The target is a stress-response A/B barrel domain-containing protein from Tilletia.

Target sequence: MVFIHVVLVKVKPEVASSKLDEFIAHVDSLKSLDVVKEKCTAVGHGPPVIADRAQGFDYGLYTHFNSRADYEVYRDDPAHRDFVRTILAPNTDSVLAYDFDNP

Starting nanobody sequence: AVQLQASGGGFVQPGGSLRLSCAASGFTSPIIVDGWFRQAPGKEREFVSYISSSFGLTYYADSVKGRFTISRDNSKNTVYLQMNSLRAEDTATYYCAKYDASGESDSLDEPDYWGQGTQVTVSS

Computed backbone of the complex, before any changes:
Amino acid sequence: MVFIHVVLVKVKPEVASSKLDEFIAHVDSLKSLDVVKEKCTAVGHGPPVIADRAQGFDYGLYTHFNSRADYEVYRDDPAHRDFVRTILAPNTDSVLAYDFDNP
Amino acid sequence: AVQLQASGGGFVQPGGSLRLSCAASGFTSPIIVDGWFRQAPGKEREFVSYISSSFGLTYYADSVKGRFTISRDNSKNTVYLQMNSLRAEDTATYYCAKYDASGESDSLDEPDYWGQGTQVTVSS
């Protein structure tokens, strides 16, 4: 059983035009968090391959977990909460989270 | 009990400098972000700066970029705001703010705790 957490964002225009590499580097720093190393079985991020089908979302992030419980530890971890408040929220106009189980 | 104590305000001439500090105690959950806001008479409270605990990232309002510097001394559990090149428009009550790991909001506009304000007055 794998729990899949997918986050799609619409990056703010000023970030996309002049700060995109910086934003991507900060998103990538999620991989260095202890909670991610301990609880995630996979982590990745990137822009849409087929932008026309992405409904205006222009960056994505995924984290995989062995269980819903491991995801909940990650969700509530202080470093992950810091990431959401200081990296995602200030740089994005919209966030879509889509979670599912993968037996 | 959570206690936030801001200090360092005062009267200063344009072009001058002040250093604000915010000491904190009584938290039962980790603090993940520290921030500063300000409110001038008759205006809404506005964002000034944030500092991230886990990533070391700093954010500044456009109106203060290059003049203000936020920093944190973890050994003293204290956050600072160094304000240089002060202008009359910087006159306001300055509030420190903290965001803890168990807070209900993910927004930086909604701190979990506010300190008492400290007055900064810049004479035009």

Each outcome is computed from a predicted structure of the interface, and neither is measured.

## Variant 1: L57I

In the starting design, which is the first parent, Leu57 of the binder's CDR2 rests against target residues His26 and Ile87. L57I moves the branch in this side chain closer to the backbone.

The replacement is predicted to leave the stability of the complex about the same, and it is not kept. Ile57 touches the same target residues, which suggests that this patch accepts either shape of aliphatic side chain.

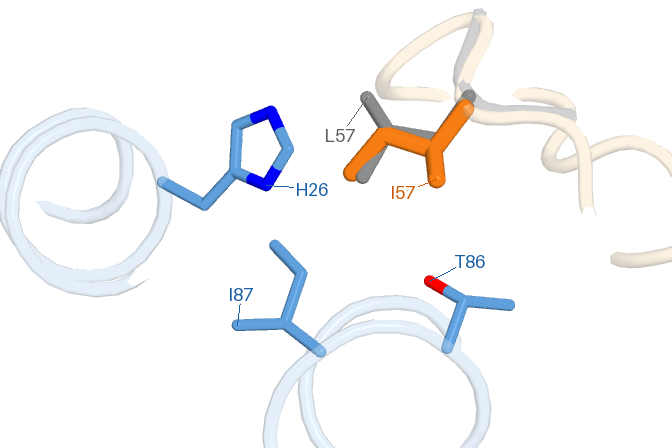
L57I is shown with the old side chain in gray, the new one in orange, and target residues His26, Thr86 and Ile87 in blue. The close-ups each come from a single predicted structure, whose polar contacts are dashed; the text goes by what most predictions agree on, which may be fewer bonds.

## Variant 2: I32V

I32V removes one carbon from Ile32, a CDR1 residue that lies against Pro78, Arg81 and Asp82 on a target helix.

Predicted stability is essentially unchanged, so the parent retains Ile32. Val32 still meets Pro78 and Asp82 but no longer reaches Arg81, while binder Asp100 gains a backbone hydrogen bond to target Arg85. Valine probably preserves enough of the branched, nonpolar surface, and the new bond may offset what is lost.

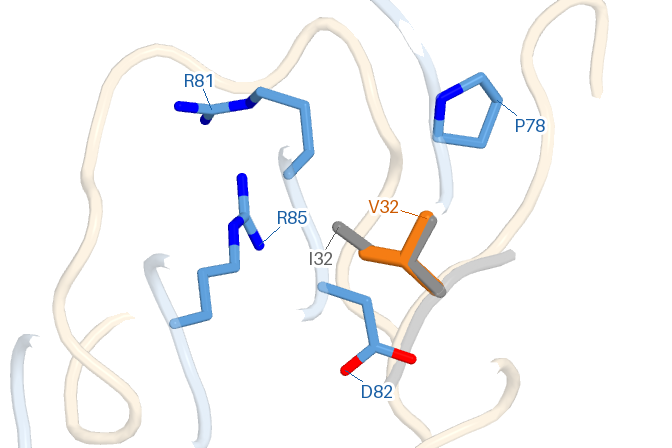
I32V is shown beside target residues Pro78, Arg81, Asp82 and Arg85.

## Variant 3: I32G

I32G takes away the whole CDR1 side chain that contacts target Pro78, Arg81 and Asp82.

This is predicted to destabilize the complex greatly, and the parent stays as it is. The variant cannot be placed on the target with confidence, so there are no new contacts to read. A likely explanation is that glycine leaves a gap against the helix and also makes the loop more flexible.

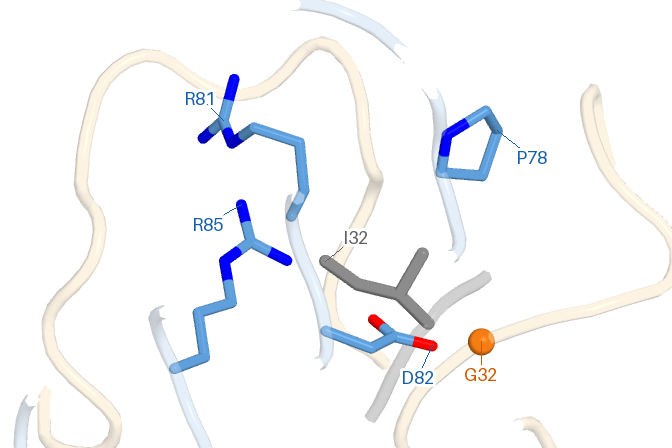
The site of I32G is shown with target residues Pro78, Arg81, Asp82 and Arg85.

## Variant 4: S52K

Ser52 in the binder's CDR2 forms a hydrogen bond with target Asp82 and sits against Thr86. S52K exchanges its short hydroxyl side chain for a long, positively charged one.

A large destabilization of the complex is predicted, and Ser52 stays. No reliable binding arrangement emerges. Although lysine could in principle pair with Asp82, it is probably too long for a place where serine already reaches the target.

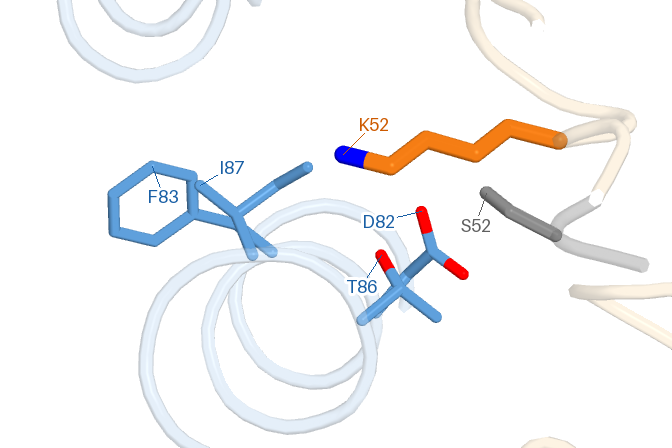
S52K is shown among target residues Asp82, Phe83, Thr86 and Ile87.

## Variant 5: S54T and L57I

This variant combines two CDR2 replacements, S54T and L57I. Binder Ser54 touches target Ala79 and Asp82 and bonds to Asp82 through both its backbone and its hydroxyl, while Leu57 meets target His26 and Ile87.

Together they are predicted to stabilize the complex, and both pass into the new parent. Thr54 and Ile57 make the same contacts as the residues they replace. Because L57I alone makes little difference, S54T is the likelier source of the gain, though the pair may act jointly. Threonine keeps the hydroxyl and adds a methyl group that may restrict its movement or improve the fit.

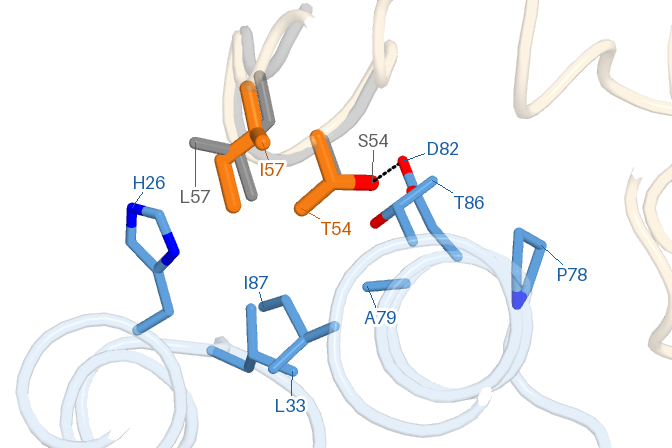
S54T and L57I are shown with target residues including His26, Ala79, Asp82 and Ile87.

## Variant 6: T54N

The parent's Thr54 lies against target Ala79 and Asp82, with backbone and side-chain hydrogen bonds to the latter. T54N puts an amide in place of its hydroxyl and methyl groups.

Asparagine is predicted to destabilize the complex, so Thr54 is retained. Asn54 has the same partners and the same kinds of hydrogen bond, so the contacts do not explain the loss. A compact hydroxyl side chain may simply meet Asp82 with better geometry than a longer amide.

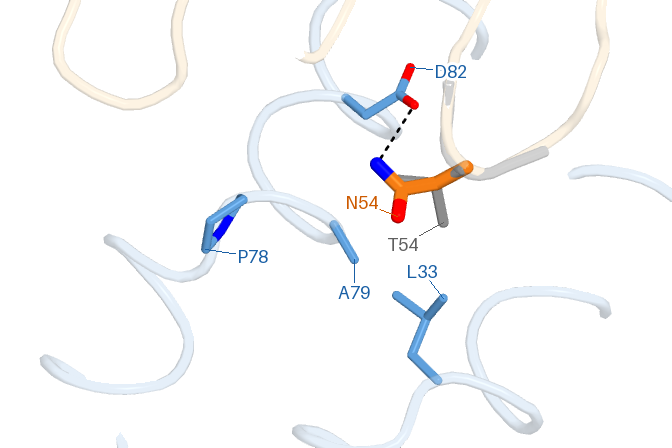
T54N is shown near target residues Leu33, Pro78, Ala79 and Asp82.

## Variant 7: I32Y

I32Y introduces an aromatic ring in CDR1, where isoleucine contacts target Pro78, Arg81 and Asp82.

The complex is predicted to be strongly destabilized, and the replacement is dropped. Tyr32 finds no consistent partner on the target. Binder Pro30 loses its contact with Pro78, and binder Ser53 loses its backbone hydrogen bond to Asp82. Meanwhile binder Ile31 comes against Pro78, and binder Tyr50 touches target Pro90 and bonds to the backbone of Thr86.

These shifts suggest that the ring does not fit and displaces the neighboring loops. Taken with the valine and glycine variants, this points to a need for a medium-sized, branched side chain at position 32.

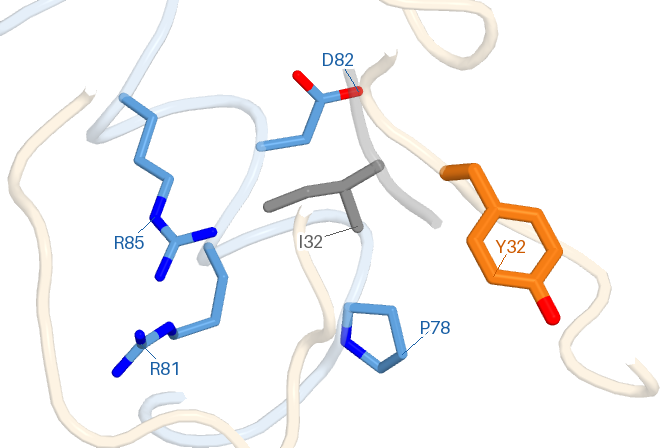
I32Y is shown with target residues Pro78, Arg81, Asp82 and Arg85.

## Variant 8: F55R

Phe55 in CDR2 nestles among target Ser29, Leu33, Asp82, Phe83 and Ile87. F55R replaces its ring with a flexible chain ending in a positive charge.

The replacement is predicted to destabilize the complex severely, and the parent keeps Phe55. The variant's position on the target is uncertain. Leu33, Phe83 and Ile87 form a hydrophobic surface that probably suits a phenyl ring far better than a charged group, even with Asp82 nearby.

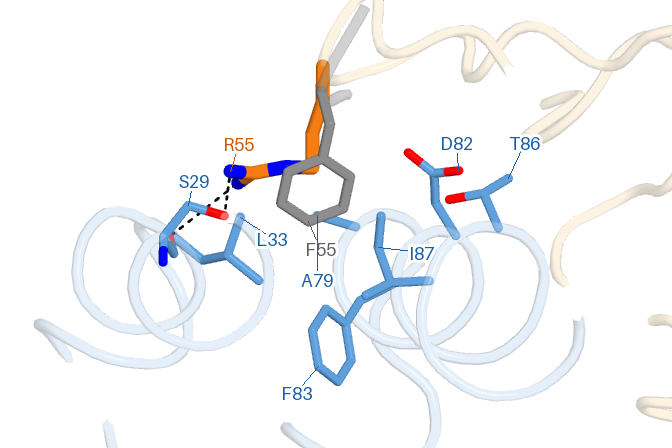
F55R is shown among target residues including Ser29, Leu33, Asp82, Phe83 and Ile87.

## Variant 9: F55N

F55N puts a small, neutral amide in place of the same binder ring, which touches target Ser29, Leu33, Asp82, Phe83 and Ile87.

Here too the prediction is a large destabilization, leaving the parent unchanged. No dependable model of the bound variant results. Since a charged and a neutral polar residue both fare badly, the shared cause is probably the loss of the ring's broad nonpolar contact.

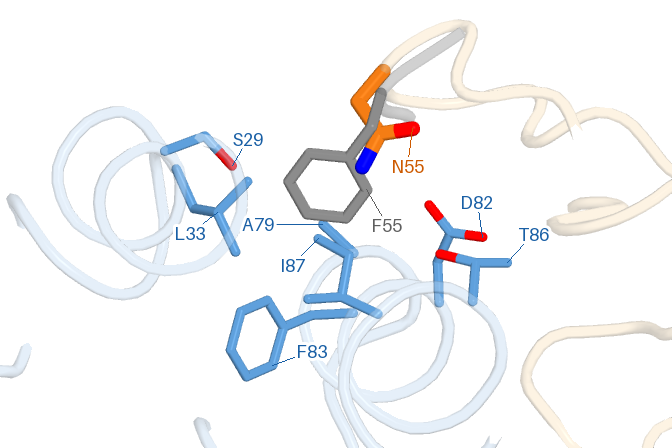
F55N is shown with target residues including Ser29, Leu33, Asp82, Phe83 and Ile87.

## Variant 10: S52M

S52M places a flexible, nonpolar side chain in CDR2, where serine bonds to target Asp82 and touches Thr86.

Methionine is predicted to destabilize the complex greatly and is not carried forward. The binder has no well-defined placement. Methionine cannot supply serine's hydrogen bond and needs more room, so the trouble with lysine at this position is probably more than a matter of charge.

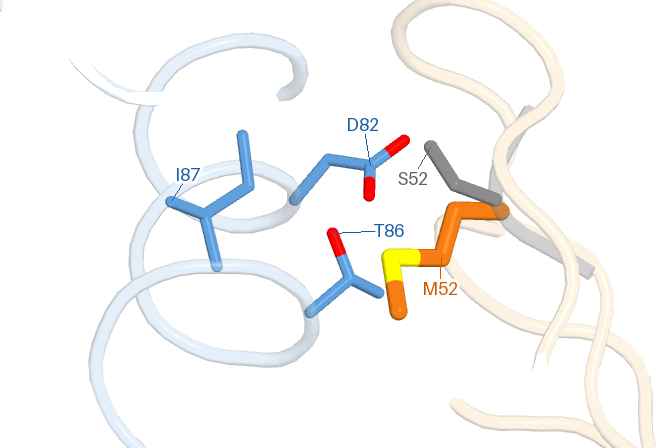
S52M is shown with the variant superimposed on the parent's pose, beside target residues Asp82, Thr86 and Ile87.

## Variant 11: S52R and A101R

S52R and A101R add an arginine to CDR2 and CDR3, respectively. In the parent, Ser52 bonds to target Asp82 and contacts Thr86, while Ala101 touches target Pro78 and forms a backbone hydrogen bond with Arg81.

The pair is predicted to destabilize the complex sharply, and neither replacement is kept. The bound arrangement is too uncertain to show contacts. The earlier replacements of Ser52 make S52R a plausible cause, but this variant cannot separate its effect from that of A101R, which adds positive charge near target Arg81.

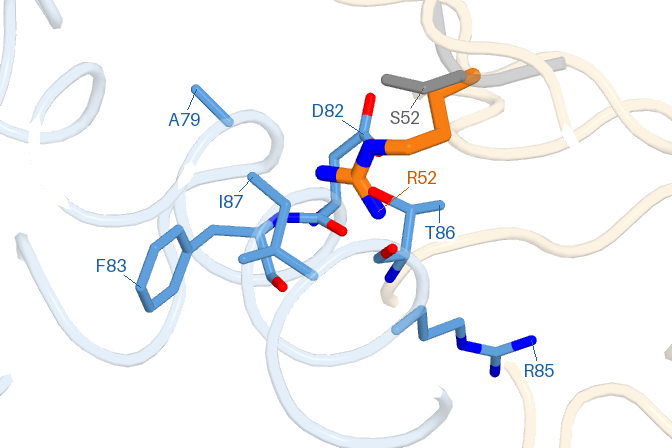
S52R is shown with the variant overlaid on the parent's pose, near target residues including Asp82, Arg85 and Thr86.

## Variant 12: Y99F

Tyr99 in CDR3 lies against target Arg85. Y99F removes its hydroxyl and keeps the ring.

The change is predicted neither to stabilize nor to destabilize the complex appreciably, so Tyr99 remains. Phe99 still contacts Arg85, and binder Ile32 now touches that arginine too. The ring appears sufficient for this contact, with the hydroxyl adding little.

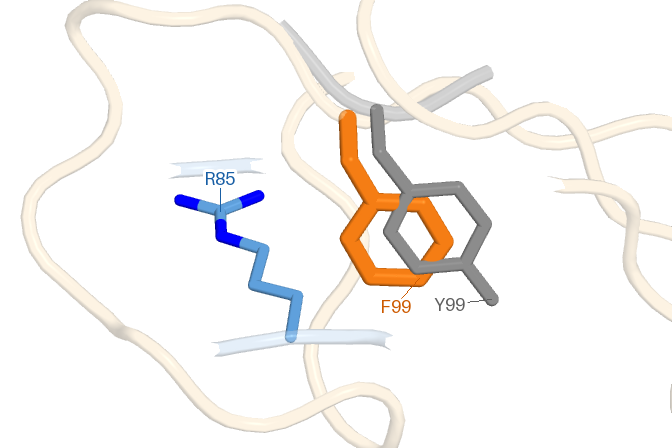
Y99F is shown next to target Arg85.

## Variant 13: S52N

S52N exchanges the binder hydroxyl that bonds to target Asp82, beside Thr86, for a somewhat larger amide that can also donate hydrogen bonds.

The predicted result is a strongly destabilized complex, and the parent again keeps Ser52. The variant has no trustworthy orientation on the target. Polarity alone seems insufficient here, and the site probably depends on serine's small size and the exact reach of its hydroxyl.

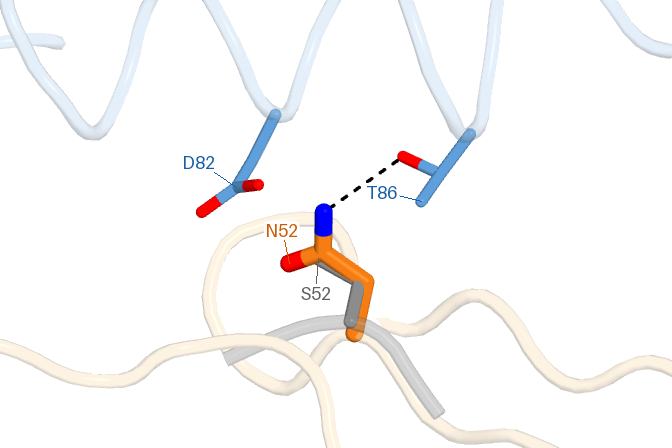
S52N is shown with target residues Asp82 and Thr86.

## Variant 14: S53V

Ser53 in CDR2 engages target Asp82 through a backbone hydrogen bond. S53V makes its side chain branched and nonpolar.

Valine is predicted to stabilize the complex, and it joins Thr54 and Ile57 in the new parent. Val53 keeps the backbone bond and adds no target contact, so the gain has no visible source at the interface. One possibility is that valine's narrower range of backbone conformations holds CDR2 in a shape suited to Asp82.

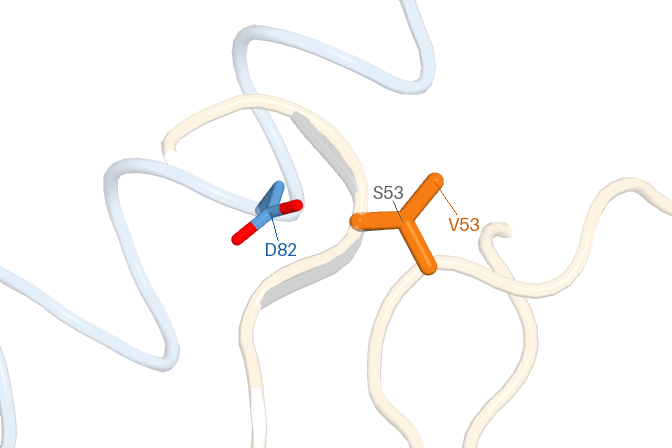
S53V is shown beside target Asp82.

## Variant 15: S52R

S52R is now made alone, in the parent that carries Val53. The serine it replaces bonds to target Asp82 and rests against Thr86.

Arginine is predicted to destabilize the complex greatly, and the parent stands. Once more, no bound position can be assigned with confidence. S52R is thus enough for a large predicted loss without A101R, whose own effect remains unknown. Lysine, methionine, asparagine and arginine are all larger than serine and lack its hydroxyl, so crowding, loss of that hydrogen bond, or both could account for their outcomes.

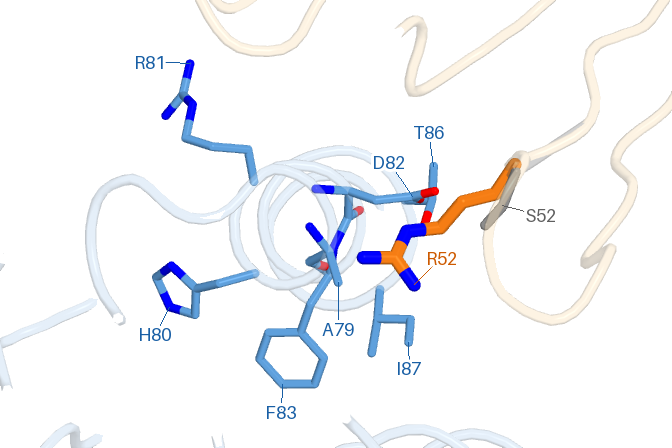
S52R is shown with the variant placed in the parent's pose, among target residues including Ala79, Asp82, Phe83 and Thr86.

## Variant 16: G103S

Gly103 in CDR3 makes a backbone hydrogen bond to target Arg81. G103S gives this position a small hydroxyl side chain.

The replacement is predicted to stabilize the complex and is carried forward. Ser103 preserves the bond to Arg81 and adds a hydrogen bond to target Arg85. That new bond is the likely reason for the gain, perhaps helped by a less flexible loop.

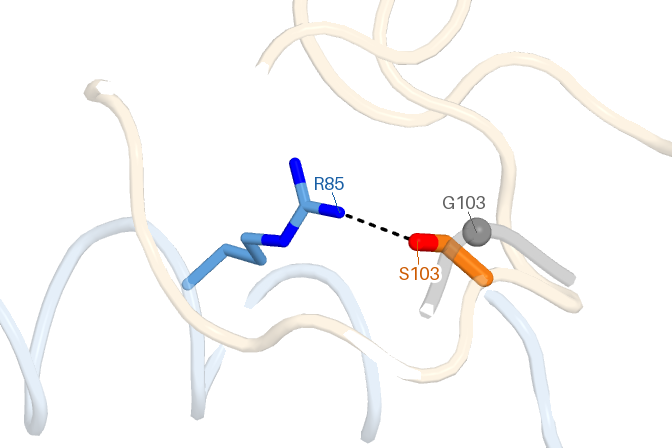
G103S is shown with target Arg85.

## The resulting design

Variant 16 is the best design overall. It carries S53V, S54T, L57I and G103S, which together are predicted to stabilize the complex greatly relative to the start, and its interface is modelled with confidence.

Final nanobody sequence: AVQLQASGGGFVQPGGSLRLSCAASGFTSPIIVDGWFRQAPGKEREFVSYISVTFGITYYADSVKGRFTISRDNSKNTVYLQMNSLRAEDTATYYCAKYDASSESDSLDEPDYWGQGTQVTVSS

Most of the starting contacts persist. In the final model, binder Tyr50 also touches target Thr86, and binder Ser105 keeps its backbone bond to Arg85 but not to Arg81. Framework Lys65 lies near target Lys19, a possible repulsion that no variant tests.

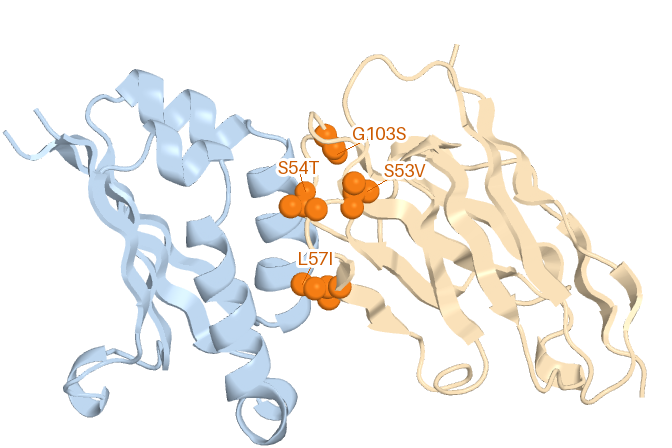
The whole final complex is shown with the target in pale blue, the binder in pale orange, and the side chains from S53V, S54T, L57I and G103S as orange spheres.

## What the target wants from a binder

The predictions favor a binder that grips the helical stretch from target Pro78 to Pro90, with CDR2 arranged around Asp82. In that loop they favor serine at position 52, valine over serine at 53, and a small hydroxyl residue at 54, preferably threonine. They also favor phenylalanine at 55 to cover target Leu33, Phe83 and Ile87, while position 57 accepts leucine or isoleucine.

In CDR1, the predictions favor isoleucine or valine at position 32, against target Pro78 and Asp82. In CDR3, tyrosine or phenylalanine serves at 99, and serine at 103 adds a hydrogen bond to target Arg85. Binder Asp106 and Asp112 form salt bridges with target Arg81 and Arg85, respectively, though no replacement tests their importance.

The changes to avoid, according to these predictions, are a larger side chain at binder position 52, a polar or charged residue at 55, glycine or a bulky ring at 32 and, less severely, asparagine at 54. They favor modest replacements that preserve the hydrogen bonds to target Asp82 and the hydrophobic contacts beside it.